The target is an HTH domain-containing protein from Haloarchaeobius, and the sequence used here may be just one domain of it. The site combines a largely acidic helical stretch, neighbouring strands with hydrophobic side chains, and an adjoining loop.

Target sequence: MAPTDSHPTDTRTAELWVRSHSPFGAAPERATVLDSLETLEEAGYFDDVAARLWGKRVGLSTMAARTEEGTEILDRVTDFRTWAERNDATIDQFFEKRMMDSQLVNESYLVQELPTLALAEYENGEVVHVAPCIIDGTLQTVEDRVATIEADAEGEIAQRELAPASVR

The binder is a nanobody, and it starts as: DVQLVESGGGLVQPGGSLRLSCAASESIMTSVPLAWYRQGPGEQRELVAVISRKGGTGYADSVKGRFTISRDNAKNMVYLLMSNLRPEDTAVYYCNRFLQTPWGQGTQVTVSS

The two are predicted to dock like this:
Amino acid sequence: MAPTDSHPTDTRTAELWVRSHSPFGAAPERATVLDSLETLEEAGYFDDVAARLWGKRVGLSTMAARTEEGTEILDRVTDFRTWAERNDATIDQFFEKRMMDSQLVNESYLVQELPTLALAEYENGEVVHVAPCIIDGTLQTVEDRVATIEADAEGEIAQRELAPASVR
Amino acid sequence: DVQLVESGGGLVQPGGSLRLSCAASESIMTSVPLAWYRQGPGEQRELVAVISRKGGTGYADSVKGRFTISRDNAKNMVYLLMSNLRPEDTAVYYCNRFLQTPWGQGTQVTVSS
Repeated sequence: MAPTDSHPTDTRTAELWVRSHSPFGAAPERATVLDSLETLEEAGYFDDVAARLWGKRVGLSTMAARTEEGTEILDRVTDFRTWAERNDATIDQFFEKRMMDSQLVNESYLVQELPTLALAEYENGEVVHVAPCIIDGTLQTVEDRVATIEADAEGEIAQRELAPASVR
Repeated sequence: DVQLVESGGGLVQPGGSLRLSCAASESIMTSVPLAWYRQGPGEQRELVAVISRKGGTGYADSVKGRFTISRDNAKNMVYLLMSNLRPEDTAVYYCNRFLQTPWGQGTQVTVSS
């Protein structure tokens, strides 16, 4: 659904998801993403910015094998896929499903793999963008998306300064 | 010229508590998010907690509800309060900038029955 001109009470939030296991400092440019998002929050572009941590994998096989945290993550990934489908974007190569084998129980099971870094943006609780993604054959990294957000925020701020505060 | 120094590790019983401390410079405390990491025997380093410049926090699922990261800007300190400790929490713990290298020497936490 294309957004309509909304009132100032619309809520815009961001979640930065970071894999808790290595490699943590392999890409120094990634280290500034959280600071950039918090600066946007200070400027009023986001109402809330949160850092969330996830593991490398979450099991898909049974509810008994999943924690509450794993269920929450899988619900997020479902929402991200829904966003991708609506927007002709692809996230599958960053959120692969894989079969794993357990030698201890001689069984195979399906897991959801999670990226090292992901950014989800919400408006009024609904996903409006996910990175990394591929749109029109072009990779958009989290860093690329943050740069786009910064440019949009600068334009939004400039437009507010040119318009009277009561302009609707 | 180490700018982040960890301390407060030790031997503790399962179910016990321990507070780790990280002494930082004023410039570090005011300019970047800070985090605690750990590395257990034969394991990869794990990001366990992050605290933003504004005091917002995030935790790994493995420690959520048991660990609390905090900061004291007047003392230039970051803390990790660890409660209900388990043997799998045994690791060298490191304080550093969020997603940055290099690491300091760390402080050893051993949880042993």

Residues are numbered sequentially along each chain, not by an antibody scheme. All structures and binding outcomes here are predictions, with no measured affinities behind them. Each variant is made from the baseline, the best design up to that point, and compared with it.

Q: How does F to L at position 98, in CDR3, compare with the baseline in affinity?

A: It is predicted to fall far short. The binder's F98 rests against the target's V18 and L34, whereas the leucine variant has no reliable pose. A smaller aliphatic side chain may fill this hydrophobic patch poorly.

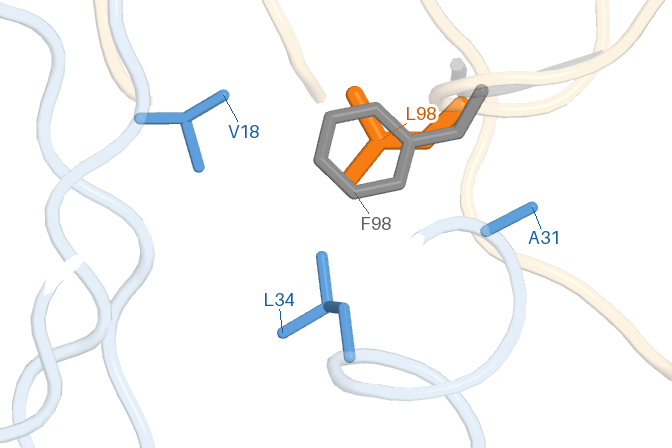
F to L at position 98 near the target's V18, A31 and L34, with the old side chain gray, the new one orange and target residues blue. In every panel, a dashed line is a polar contact in that particular model; a bond that most other predictions lack is treated as absent in the text.

Q: Does S to G at position 31, in CDR1, reduce the binder's hold?

A: No, the predicted hold becomes firmer, and this variant is the new baseline. Serine and glycine both only graze the target's D35, but the binder's F98 now also reaches the target's L16. The benefit may be indirect, through a loop that settles differently.

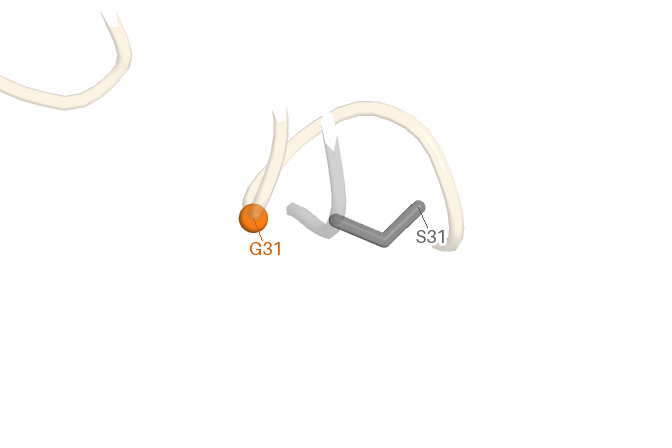
S to G at position 31, with no target residue near enough to draw.

Q: Does L to F at position 99, in CDR3, do anything to binding?

A: Yes, it weakens predicted binding. Leucine lies against the target's R30 and A31. Phenylalanine keeps those, adds V18 and F24, and contacts A27, including a backbone hydrogen bond. However, the binder's F98 loses the target's L16, so in this setting the larger ring may gain at its neighbour's expense.

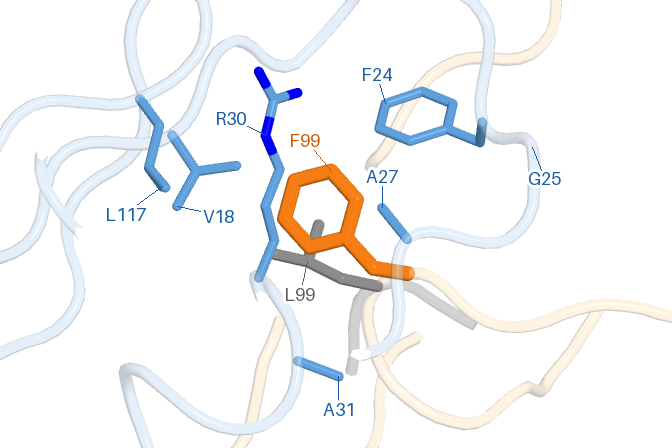
L to F at position 99 among target residues including V18, F24, A27, R30 and A31.

Q: Is the variant with P to R at position 33, in CDR1, predicted to be the better binder?

A: No, it is predicted to be much worse. Proline sits against the target's L34 and D35, and with arginine no convincing complex emerges. Despite the acids nearby, this spot probably suits a compact, rigid residue.

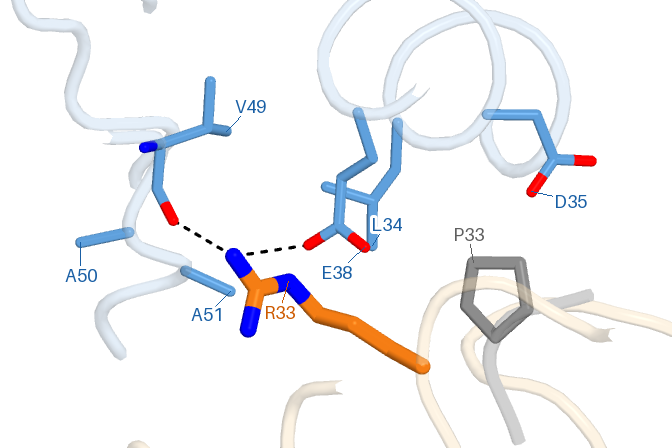
P to R at position 33 near target residues including L34, D35 and E38.

Q: How does R to Y at position 53 with Y to M at position 59, both in CDR2, compare with the baseline?

A: Predicted affinity is far lower, and the pose is uncertain. The binder's R53 forms salt bridges with the target's D35 and E42, plus hydrogen bonds with D35, E38 and T39. Its Y59 only brushes the target's L53. Losing the positive charge is a plausible cause, but the two mutations are not separated here.

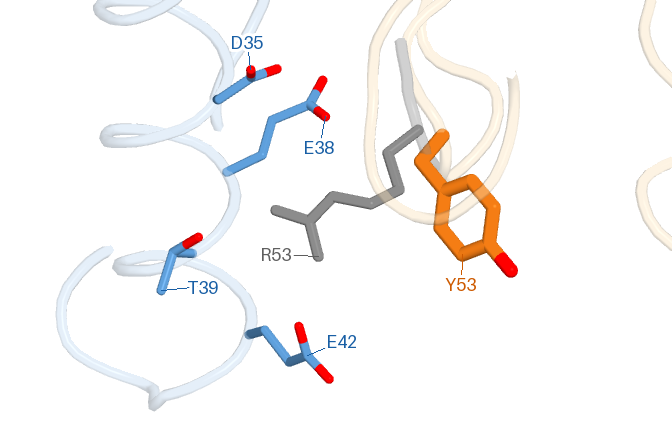
R to Y at position 53 beside the target's D35, E38, T39 and E42.

Q: Does V to Q at position 50, in CDR2, loosen the hold on the target?

A: Yes, the predicted hold is greatly reduced, with no dependable pose. Valine lightly touches the target's L34, A51 and L53. All three are nonpolar, so a longer, polar side chain may find neither room nor a hydrogen-bond partner.

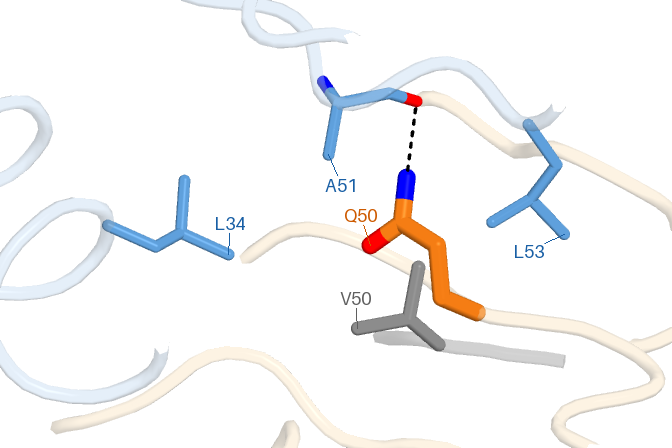
V to Q at position 50 facing the target's L34, A51 and L53.

Q: Do F to W at position 98 and L to Q at position 99 together affect binding?

A: Yes, they sharply weaken it in the prediction, leaving the binder without a clear placement. The original CDR3 pair covers the target's L16, V18, L34, R30 and A31. Tryptophan may be too bulky or glutamine too polar; either or both could be responsible.

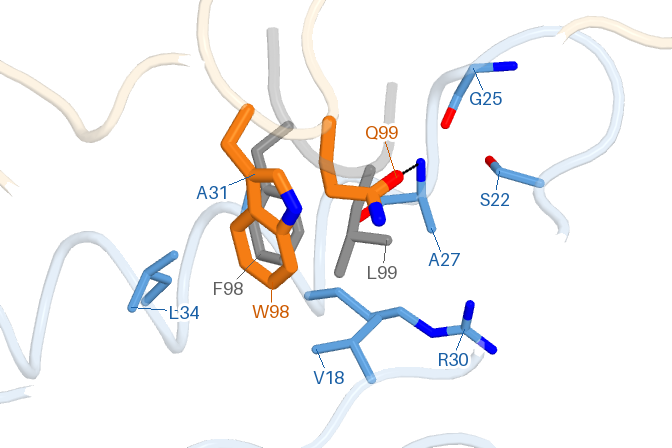
F to W at position 98 and L to Q at position 99 near target residues including V18, R30, A31 and L34.

Q: Is the variant with P to D at position 33 and R to D at position 53 expected to bind better?

A: No, it is expected to bind far worse, and no trustworthy pose is found. The proline contacts the target's L34 and D35, and the arginine pairs with D35 and E42. Two new negative charges facing an acidic helix would probably be repelled, though the share of each is unknown.

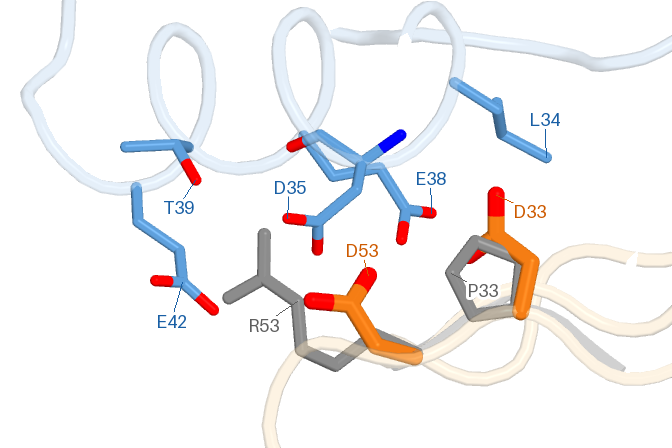
P to D at position 33 and R to D at position 53, overlaid on the earlier design's pose near the target's L34, D35, E38, T39 and E42.

Q: How does Y to R at position 59 with L to K at position 99 measure up?

A: It is predicted to trail the baseline badly, with its docking unresolved. The tyrosine skims the target's L53, and the leucine meets R30 and A31. Lysine might be repelled by R30, or arginine might sit poorly by L53. Either way, extra positive charge does not help everywhere on this target.

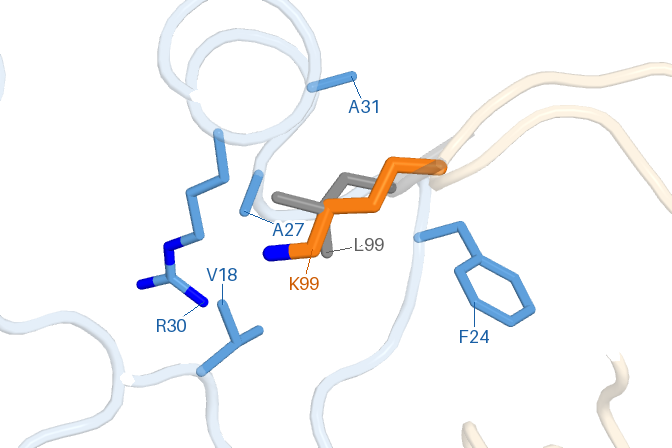
L to K at position 99 near the target's V18, F24, A27, R30 and A31.

Q: Does R to P at position 53 reduce the hold?

A: Yes, the modelled hold drops steeply, and no credible pose remains. Proline cannot reproduce arginine's salt bridges to the target's D35 and E42. It also lacks a backbone NH and may distort CDR2.

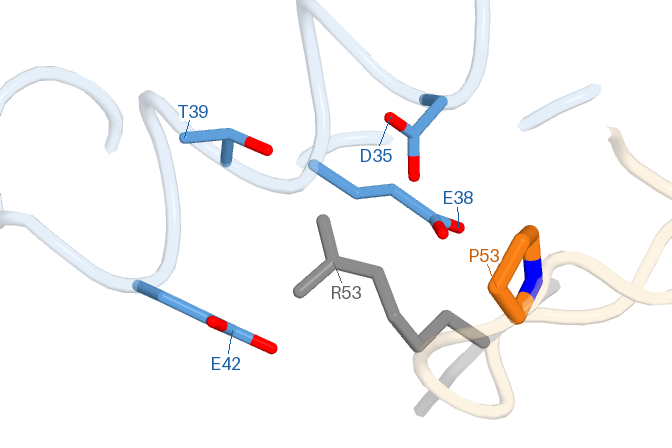
R to P at position 53 opposite the target's D35, E38, T39 and E42.

Q: Does R to S at position 53 make any difference?

A: Yes, it greatly weakens predicted binding. Serine hydrogen-bonds to the target's E38, but the links to D35, T39 and E42 disappear, as does the salt bridge from the binder's K54 to the target's E41. Together with the other replacements here, this suggests that arginine's reach and charge matter.

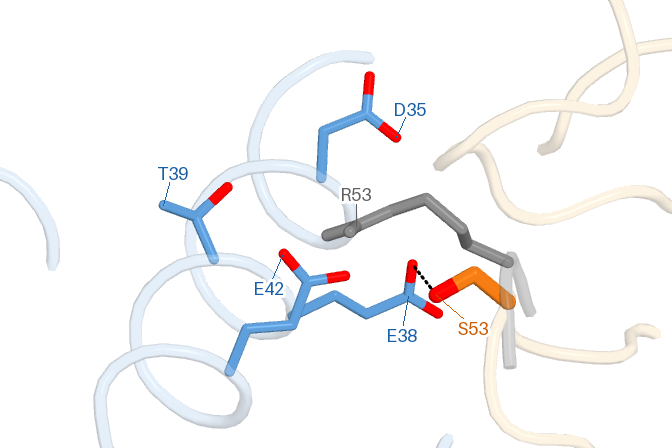
R to S at position 53 beside the target's D35, E38, T39 and E42.

Q: Is the variant with S to R at position 52, in CDR2, predicted to be the better binder?

A: Yes, it is predicted to be better and becomes the baseline. Serine hydrogen-bonds to the target's E38. Arginine forms salt bridges with both E38 and E41, lies against V49 and hydrogen-bonds to its backbone. The binder's K54 gives up E41, but its R53 gains a salt bridge to E38 and its L99 reaches the target's V18. A long, positive side chain appears well matched to these glutamates.

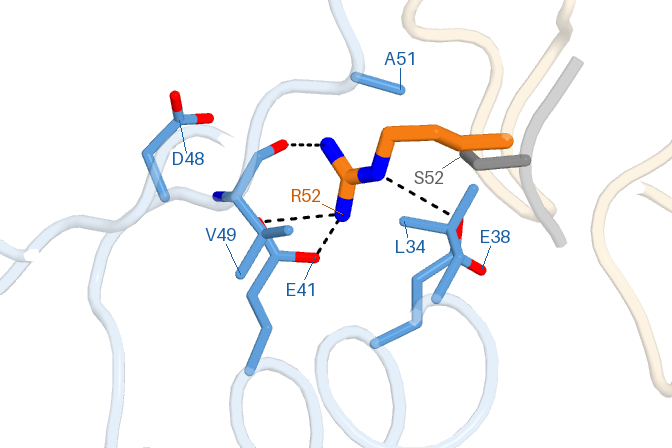
S to R at position 52 among target residues including E38, E41 and V49.

Q: How does F to I at position 98 compare with the baseline?

A: It falls well below it in predicted affinity and yields no reliable complex. Phenylalanine spans the target's L16, V18 and L34. Since leucine fares just as poorly, hydrophobicity alone seems insufficient, and the ring's size and flat shape probably count.

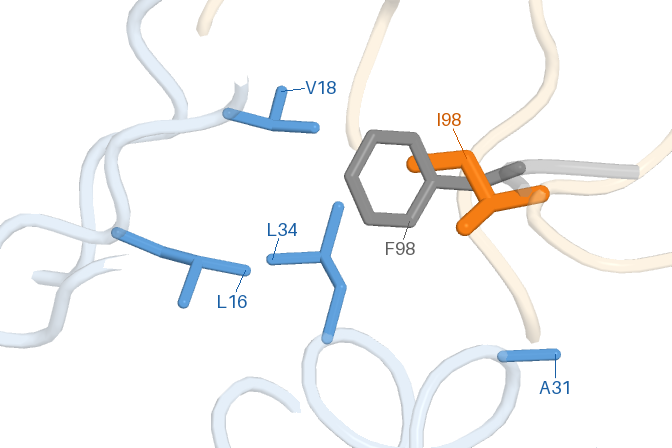
F to I at position 98, overlaid on the earlier design's pose near the target's L16, V18, A31 and L34.

Q: With the binder's R52 in place, does L to F at position 99 reduce the hold?

A: Yes, the predicted hold is reduced. Leucine now contacts the target's V18, F24 and A31, and phenylalanine adds R30. Once more the binder's F98 loses the target's L16, and its L47 also loses V18. In this background too, the ring seems to disturb nearby packing.

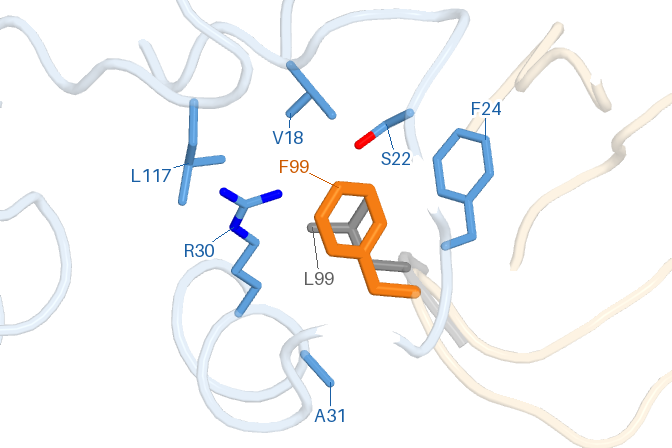
L to F at position 99 near target residues including V18, F24, R30 and A31.

Q: Does G to T at position 56, in CDR2, do anything to binding?

A: Yes, it weakens the computed binding considerably. Neither residue has a lasting target contact, and the binder's K54 merely trades contact with the target's E42 for a salt bridge to E41. That hardly explains so large a drop. The loop may need a backbone shape that glycine adopts more easily.

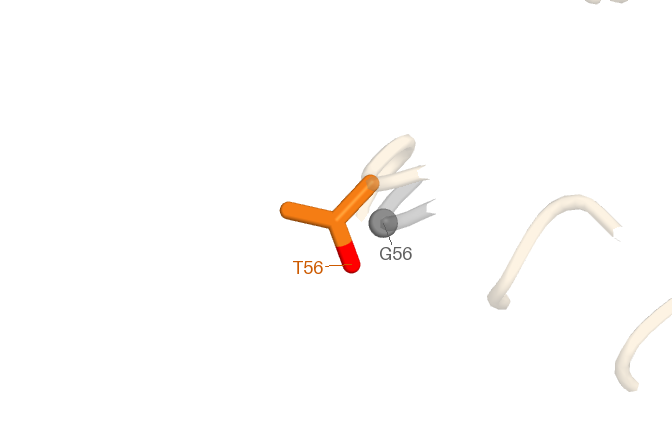
G to T at position 56, with no target residue close enough to show.

Q: Is the variant with Y to W at position 59 predicted to bind better?

A: No, it is predicted to be comparable, so the baseline stays. Both rings make only glancing contact with the target's L53, and the larger one appears to find nothing more to engage.

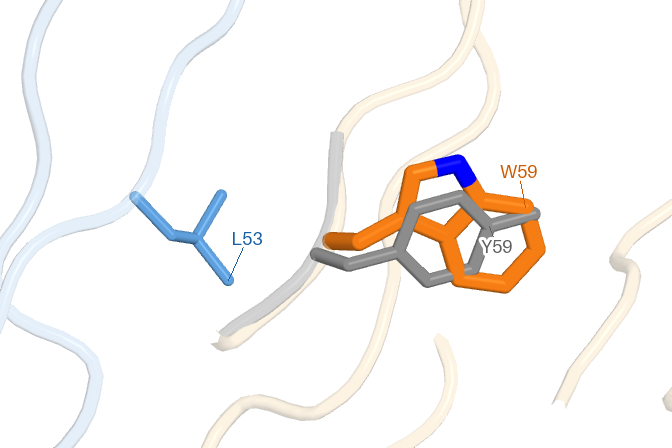
Y to W at position 59 beside the target's L53.

Q: How does V to I at position 32, in CDR1, compare with the baseline?

A: It is predicted to fall short. Both side chains just brush the target's D35, and neither can hydrogen-bond to it. The binder's L47 loses the target's V18, which may reflect a small shift in pose, but the local contacts give no clear reason.

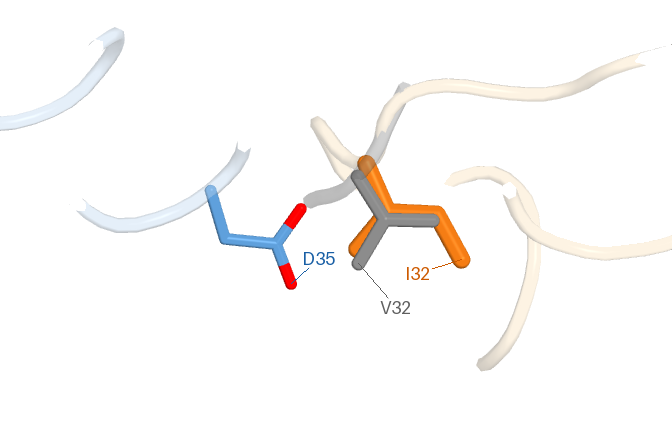
V to I at position 32 beside the target's D35.

Q: Do V to H at position 32 and L to F at position 99 together reduce the hold?

A: No, the predicted hold becomes firmer, and both mutations enter the baseline. Histidine turns valine's faint contact with the target's D35 into a hydrogen bond. Phenylalanine keeps leucine's contacts with the target's V18, F24 and A31, adds S22 and R30, and makes a backbone hydrogen bond with G25. This time the binder's F98 and L47 keep their partners. Phenylalanine alone is unfavorable, so histidine may help it fit or may outweigh its cost. Without a histidine-only variant, the gain belongs to the pair.

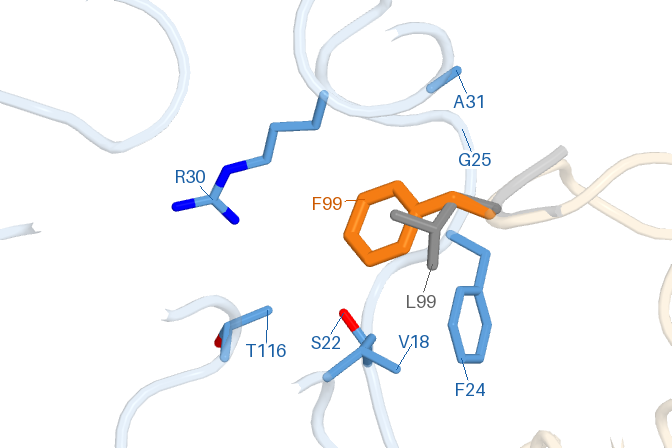
L to F at position 99 among target residues including V18, S22, F24, G25, R30 and A31.

That variant is the best overall. It carries S to G at position 31, V to H at position 32, S to R at position 52 and L to F at position 99. It is predicted to bind far better than the starting design, with a confidently modelled interface.

Final sequence: DVQLVESGGGLVQPGGSLRLSCAASESIMTGHPLAWYRQGPGEQRELVAVIRRKGGTGYADSVKGRFTISRDNAKNMVYLLMSNLRPEDTAVYYCNRFFQTPWGQGTQVTVSS

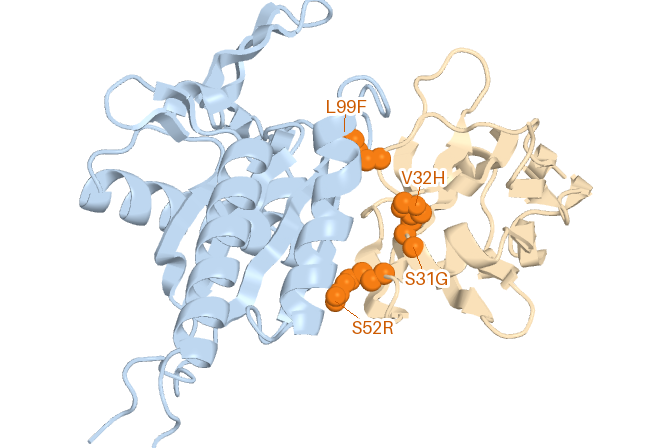
The whole final complex, with the target pale blue, the binder pale orange and side chains that differ from the start as orange spheres.

For this target, the predictions favor long, positive side chains at binder positions 52 and 53, where arginines engage the target's E38, E41 and E42. They favor phenylalanine at 98 against the target's L16, V18 and L34, compact proline at 33 and small, nonpolar valine at 50. The framework's Y37 and L47 also cover the target's F24, though neither is varied here.

Glycine is preferred at binder positions 31 and 56 despite little or no direct contact, and 59 accepts tyrosine or tryptophan. Phenylalanine at 99 is favored only alongside histidine at 32, which hydrogen-bonds to the target's D35; otherwise leucine does better.

The predictions argue against replacing the binder's R53 or F98, facing the acidic helix with negative charges, putting polar or charged side chains on the hydrophobic patch, and adding bulk that costs neighbouring residues their contacts.